Our target is a DUF5069 domain-containing protein, with this sequence: MAEKHTPETIVPIIPSGTAGPLGILHLPRLWTKLTLGNAGLLPEDYHYCGQGFDQLTISNLGLDKDSLLAFVKEKKPTYVQFEEYVKKHGKTDAQTITIHNEAIRGYIHAPDLAKKMREELGVTDETLSHAVALNMLDDLALLHRKVNQNR

Our starting binder is a 68-residue minibinder: SEELEFYMKYFGEKVMKRLIKALVREYGEAEGIRLLKEIRDEAKAKADKSAHDKAFYLALDEALKKLQ

In silico complex, binder last:
Amino acid sequence: MAEKHTPETIVPIIPSGTAGPLGILHLPRLWTKLTLGNAGLLPEDYHYCGQGFDQLTISNLGLDKDSLLAFVKEKKPTYVQFEEYVKKHGKTDAQTITIHNEAIRGYIHAPDLAKKMREELGVTDETLSHAVALNMLDDLALLHRKVNQNR
Amino acid sequence: SEELEFYMKYFGEKVMKRLIKALVREYGEAEGIRLLKEIRDEAKAKADKSAHDKAFYLALDEALKKLQ
């Protein structure tokens, strides 16, 4: 008997500031969003492979976007297999990884967007503008709503 | 172009300063700066065919000029 009333989406709560064994920030979150999206489990508000950190990561690593997306869709790799693909097909030398990681760590949302996000989240620290942090708080807010729906 | 503008958002002055500091910390000032100049020149060589490399080149070159 199929159950039809539970939420079918999964919040990708792995933040962009997290790296796997290769040391590449955002790469676990990219894999998570692609994997969830291919299964129809990515929440509505999330872009499958959006403009932003997803595209930036693909470009910084010198990966071909269409080839990467086809690989994940067709082979359904584990995260470990995904990193093997990135190591084989992308640029993963130390300097490339450092460049990429600093771009992720250092990105600040535009002032009007950061203010809007803080207001919606209830953040009172007016200096919080880093995208990694604000995006993580968005994930946690969605998780909180989903687990407490119908309370 | 829209593609160039996209990458320019991510390669702002603060990000370039962080990159320079990170490589200097890892390799020392002389070798770190030498590597940064190599990385800039590699991006310049690809800039005609890649908005990503063009944006990165322009941002890193500007940041390196400010060190001198």

Let's begin with the site. On one side, the target's loop residues Q51 and G52 lead into a helix carrying F53, Q55, L56, S59 and N60. On the other, a helical stretch presents Q95, T98, I99, E102, A103, R105 and G106, followed by Y107 and I108 in a loop. The binder meets this surface with four helices.

We take one change at a time, each made to the running best, which at first is the starting binder. Every structure and binding outcome here comes from computational prediction, and none has been measured.

## Variant 1: R18Y

We start in the binder's second helix with R18Y, and predicted binding is worse than that of the running best. The arginine forms a salt bridge with target E102, although it also lies near the like charge of target R105. Tyrosine gives up both neighbors and rests against target G106. The salt bridge appears to be worth more than relief from that repulsion, so R18 stays.

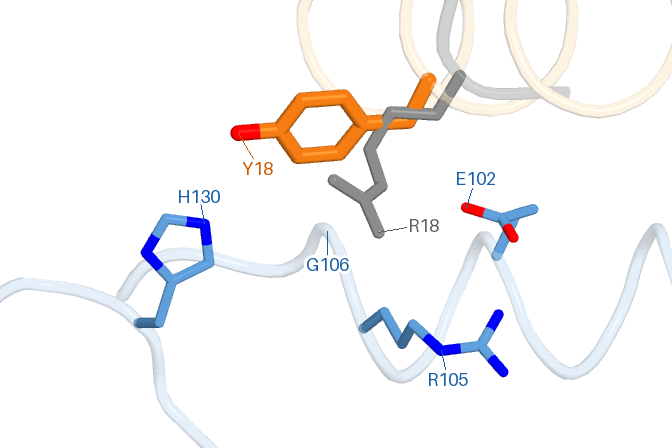
R18Y, with the old side chain in gray, the new one in orange, and target residues E102, R105, G106 and H130 in blue. Throughout, dashed lines are the polar contacts of just the one model drawn; the description keeps to bonds found in a majority of the models.

## Variant 2: F11E

F11E, in the loop after the binder's first helix, leaves the modelled hold on the target far looser. The phenylalanine only grazes target L56, N60 and A103, yet with glutamate the binder has no reliably predicted placement. Such light contacts hardly explain so large a loss. Perhaps a charge is costly to bury beside those leucine and alanine side chains.

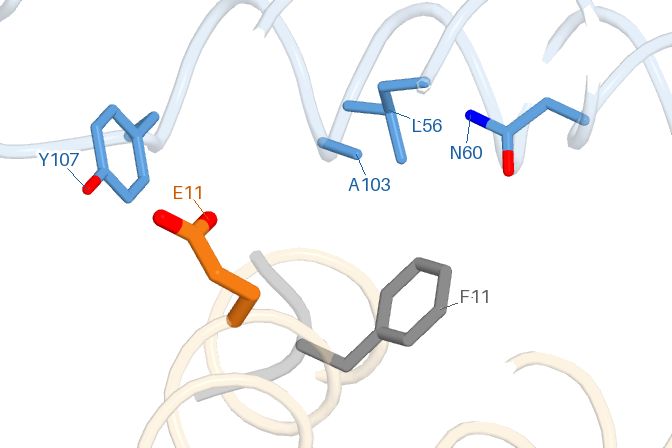
F11E, with the variant laid onto the earlier design's pose, near target L56, N60, A103 and Y107.

## Variant 3: Y7N

Y7N, in the first helix, is expected to leave the binder gripping much less tightly. The tyrosine lies against target S59 and hydrogen bonds to it, whereas the asparagine variant yields no trustworthy bound arrangement. Asparagine can form hydrogen bonds too, but it presumably lacks the reach and surface that the ring supplies.

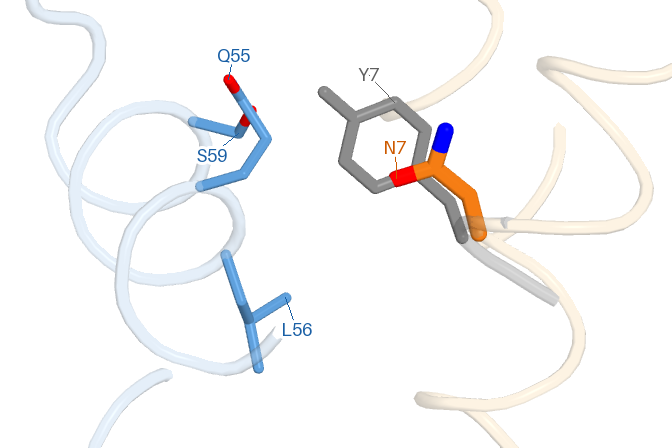
Y7N beside target Q55, L56 and S59.

## Variant 4: H52S

After H52S, in the fourth helix, computed binding is worse than that of the running best. The histidine sits against target S59 and hydrogen bonds to target N60. Serine merely brushes S59, which suggests that it is too short to span the gap.

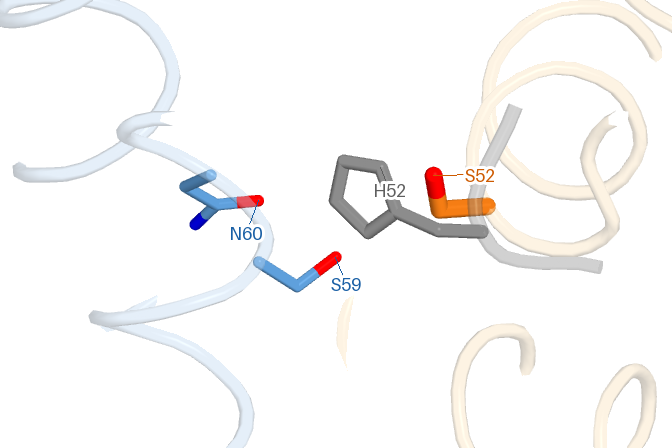
H52S opposite target S59 and N60.

## Variant 5: Y10W

Back in the first helix, Y10W loosens the predicted hold. Tyrosine nestles among target G52, F53, L56 and Y107, and tryptophan meets the very same residues, so the contacts alone don't explain the result. The larger ring system may simply fit this space less comfortably.

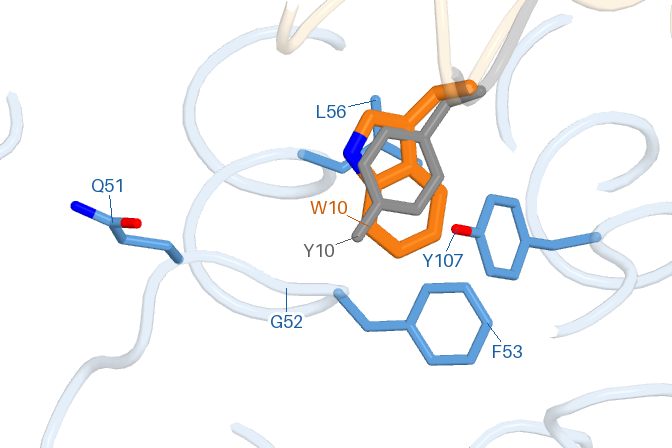
Y10W among target Q51, G52, F53, L56 and Y107.

## Variant 6: V15H

With V15H, in the second helix, the binder is expected to hold on about as tightly as before. Valine touches target A103 and G106. Histidine touches target E102 and A103 and hydrogen bonds to the A103 backbone, while binder R18 loses its close packing with E102. The gains and losses may cancel, and we keep valine.

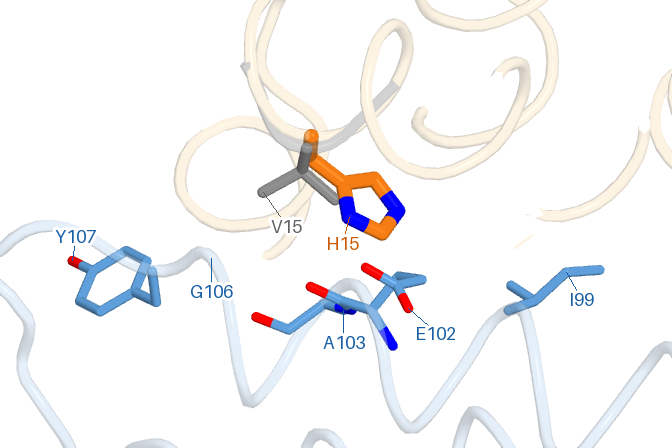
V15H near target I99, E102, A103, G106 and Y107.

## Variant 7: Y7K

Predicted binding after Y7K is far worse than that of the running best. Once again the tyrosine that meets target S59 is removed, and once again the binder cannot be placed with confidence. Lysine is much longer than asparagine, so length alone seems no substitute for a rigid ring tipped with a hydroxyl.

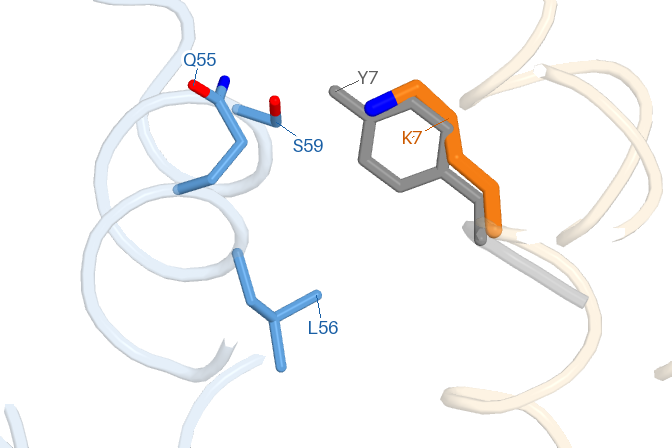
Y7K beside target Q55, L56 and S59.

## Variant 8: I39W

Moving to the third helix, I39W leaves the modelled hold tighter. Isoleucine reaches only target Q95, while tryptophan spreads across Q95, T98 and I99. Elsewhere, binder F6, F11 and L19 gain contact with target L56, A103 and E102, respectively, and binder R18 loses its packing with E102. The broad ring plausibly helps by covering more of the target helix. We carry W39 forward in the new running best.

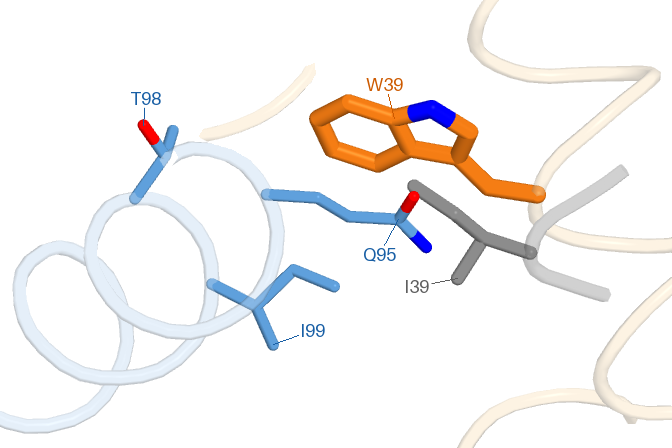
I39W alongside target Q95, T98 and I99.

## Variant 9: F56Y

F56Y, in the fourth helix, is predicted to leave the binder less tightly bound. The ring keeps its contact with target I99, and the added hydroxyl hydrogen bonds to target N60. However, binder E42 loses its hydrogen bond to target Q95, and binder F6 trades target L56 for G52. The new bond may not repay those shifts, or the cost of stripping water from the hydroxyl. Phenylalanine stays.

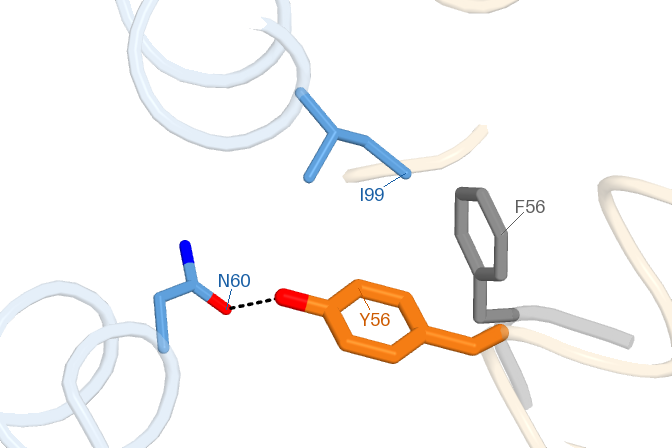
F56Y with target N60 and I99.

## Variant 10: Y10A

With Y10A, computed binding falls far below that of the running best. Alanine still touches target L56 and Y107 but loses G52 and F53. Binder Y7 picks up contact with L56, apparently too little to compensate. A lone methyl group likely leaves this hydrophobic space underfilled.

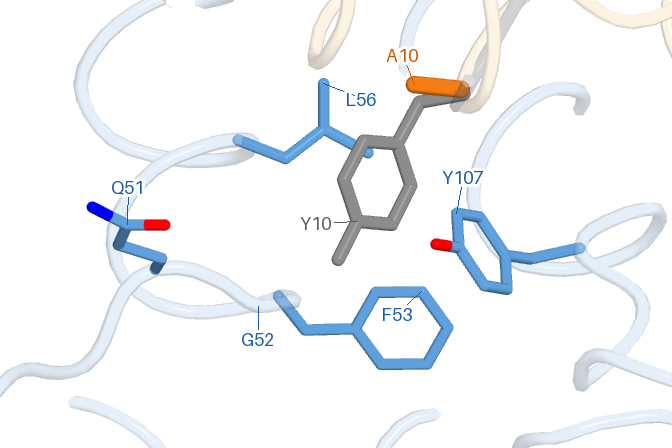
Y10A among target Q51, G52, F53, L56 and Y107.

## Variant 11: Y10M

At the same position, Y10M tightens the predicted hold. Methionine keeps the tyrosine's contacts with target F53, L56 and Y107, though not G52. Binder F6 now meets G52 in place of L56, and binder Y7 takes up L56. Set beside tryptophan and alanine, this suggests a space suited to a long, flexible, nonpolar chain that reaches F53 without much bulk. M10 joins W39 in the running best.

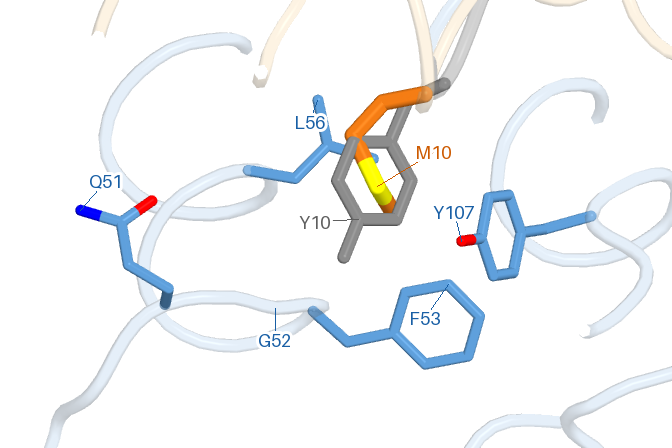
Y10M among target Q51, G52, F53, L56 and Y107.

## Variant 12: K14N

K14N, in the second helix, is expected to make the binder grip more tightly. Lysine leans on target I108, and asparagine exchanges that contact for a hydrogen bond to the backbone of target G106. Glycine leaves its backbone relatively accessible, and a short polar side chain may anchor there with less loss of freedom than a long lysine. N14 is carried forward with M10 and W39.

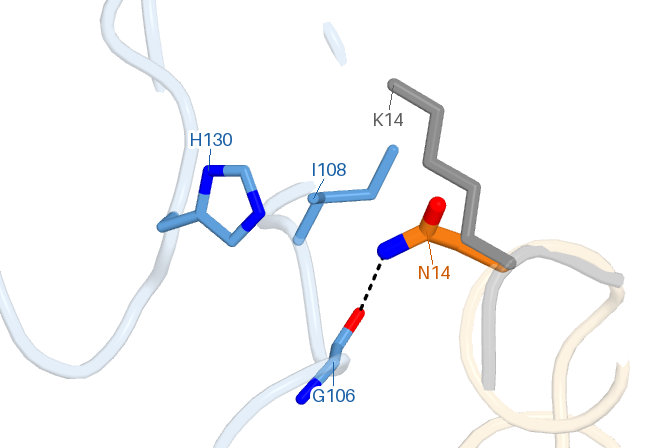
K14N near target G106, I108 and H130.

## Variant 13: E62K

After E62K, in the fourth helix, predicted binding is on par with that of the running best. Neither side chain makes lasting contact with the target, which probably explains why even reversing the charge matters so little. We keep E62.

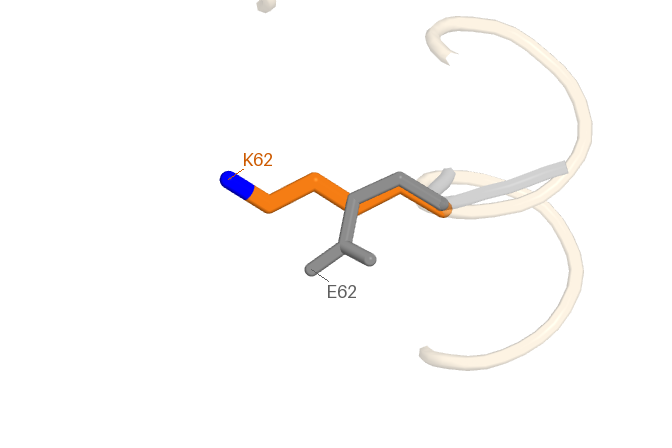
E62K, with no target residue close enough to be drawn.

## Variant 14: F6K

F6K, in the first helix, leaves the computed hold far looser. Phenylalanine lies across target Q51, G52 and Q55, and lysine replaces that coverage with a hydrogen bond to Q51. Binder K9 also loses target Y107, while binder L19 gains target T98. A flat ring seems to suit the surface around this glycine much better than a flexible, charged chain does.

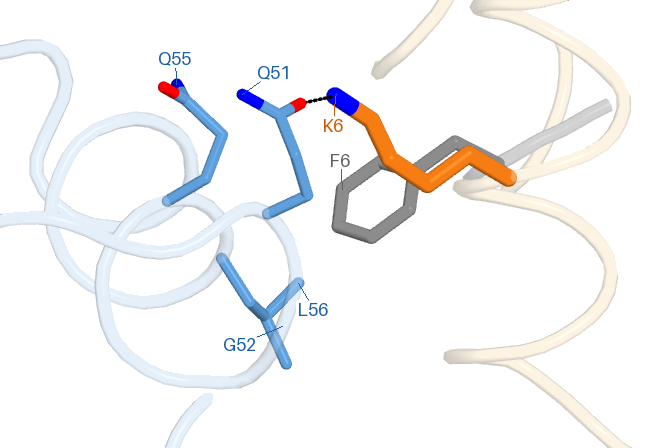
F6K beside target Q51, G52, Q55 and L56.

## Variant 15: M10L

M10L is predicted to leave the binder much less tightly bound. Leucine retains target L56 and Y107 but loses F53, as alanine did. It is similar to methionine in size and greasiness, but it is branched and shorter, so reach is the likely problem. Reaching F53 cannot be the whole story, though, since tyrosine and tryptophan manage it too.

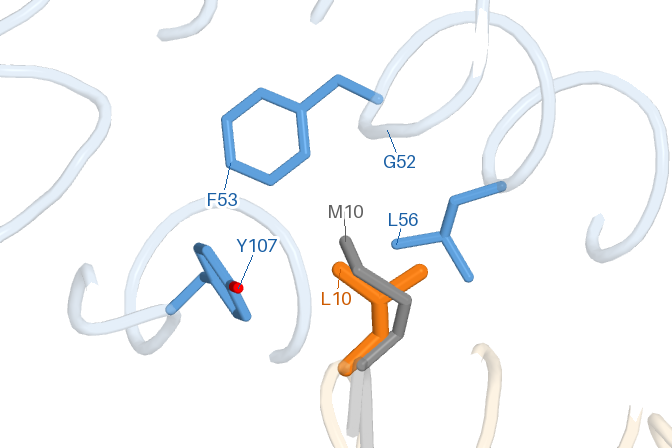
M10L among target G52, F53, L56 and Y107.

## Variant 16: L19M

Modelled binding after L19M, in the second helix, is far worse than that of the running best. Leucine contacts target I99 and E102, while methionine keeps only I99. Binder L23 gains target T98, but binder F11 parts from target A103, and binder E42 loses its hydrogen bond to target Q95. Here, leucine's compact shape may help seat the surrounding interface.

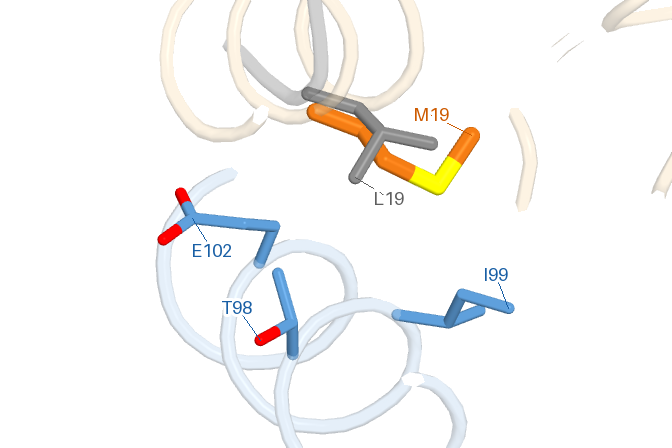
L19M facing target T98, I99 and E102.

## Variant 17: L19Y

L19Y leaves the predicted hold far looser than that of the running best. Tyrosine meets target T98 and I99 but gives up E102. As with methionine, binder F11 loses target A103 and binder E42 loses its bond to target Q95, and now binder W39 also loses target I99. Both replacements extend farther than leucine, and may nudge the two proteins out of register.

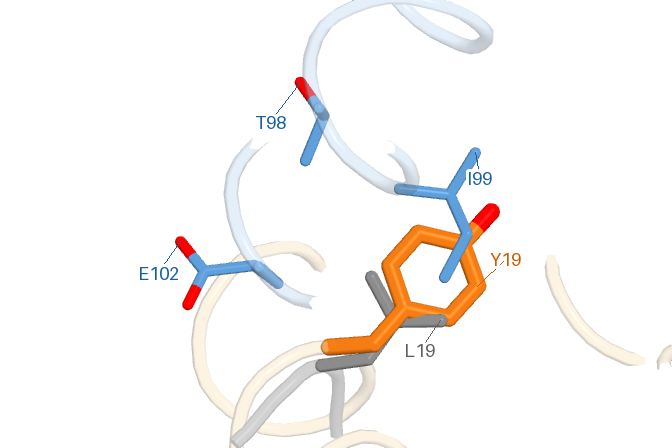
L19Y facing target T98, I99 and E102.

## The overall best and what the target favors

The best design carries I39W, Y10M and K14N, and is predicted to bind far better than the start. Here is its sequence: SEELEFYMKMFGENVMKRLIKALVREYGEAEGIRLLKEWRDEAKAKADKSAHDKAFYLALDEALKKLQ

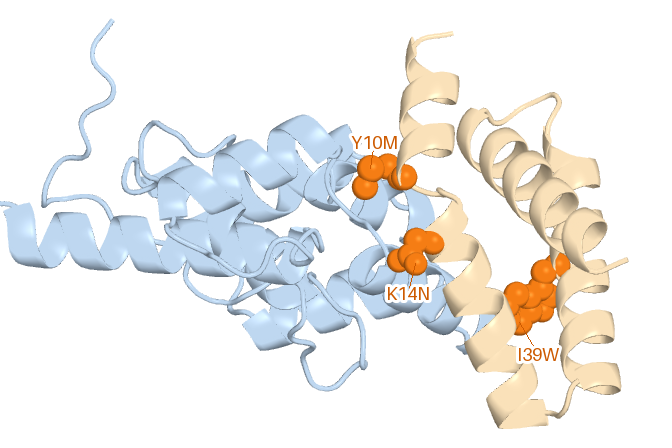
The whole final complex, with the target in pale blue, the binder in pale orange, and the side chains that differ from the start as orange spheres.

So what does this target want? Around its G52, F53, L56 and S59, the predictions favor well-fitted aromatic and nonpolar side chains. That means a flat ring at binder position 6, a hydrogen-bonding tyrosine at 7, a slender methionine reaching target F53 from 10, and phenylalanine at 11. Nearby, they favor histidine over serine at binder position 52, where it reaches target N60.

Along the target helix from Q95 to G106, they favor a broad tryptophan at binder position 39, a compact leucine at 19 and phenylalanine at 56, all meeting target I99. Polar anchors complete this side: asparagine at binder position 14 for the target's G106 backbone, and arginine at 18 for its E102.

The predictions argue against the charged replacements tried at binder positions 6, 7 and 11, against shortening 7 or 52, and against lengthening 19. At position 10 they disfavor alanine, leucine and tryptophan, so hydrophobicity needs the right shape. Nor is a new hydrogen bond enough by itself, as V15H, F56Y and F6K show. The predictions favor adding one where the surrounding packing stays intact.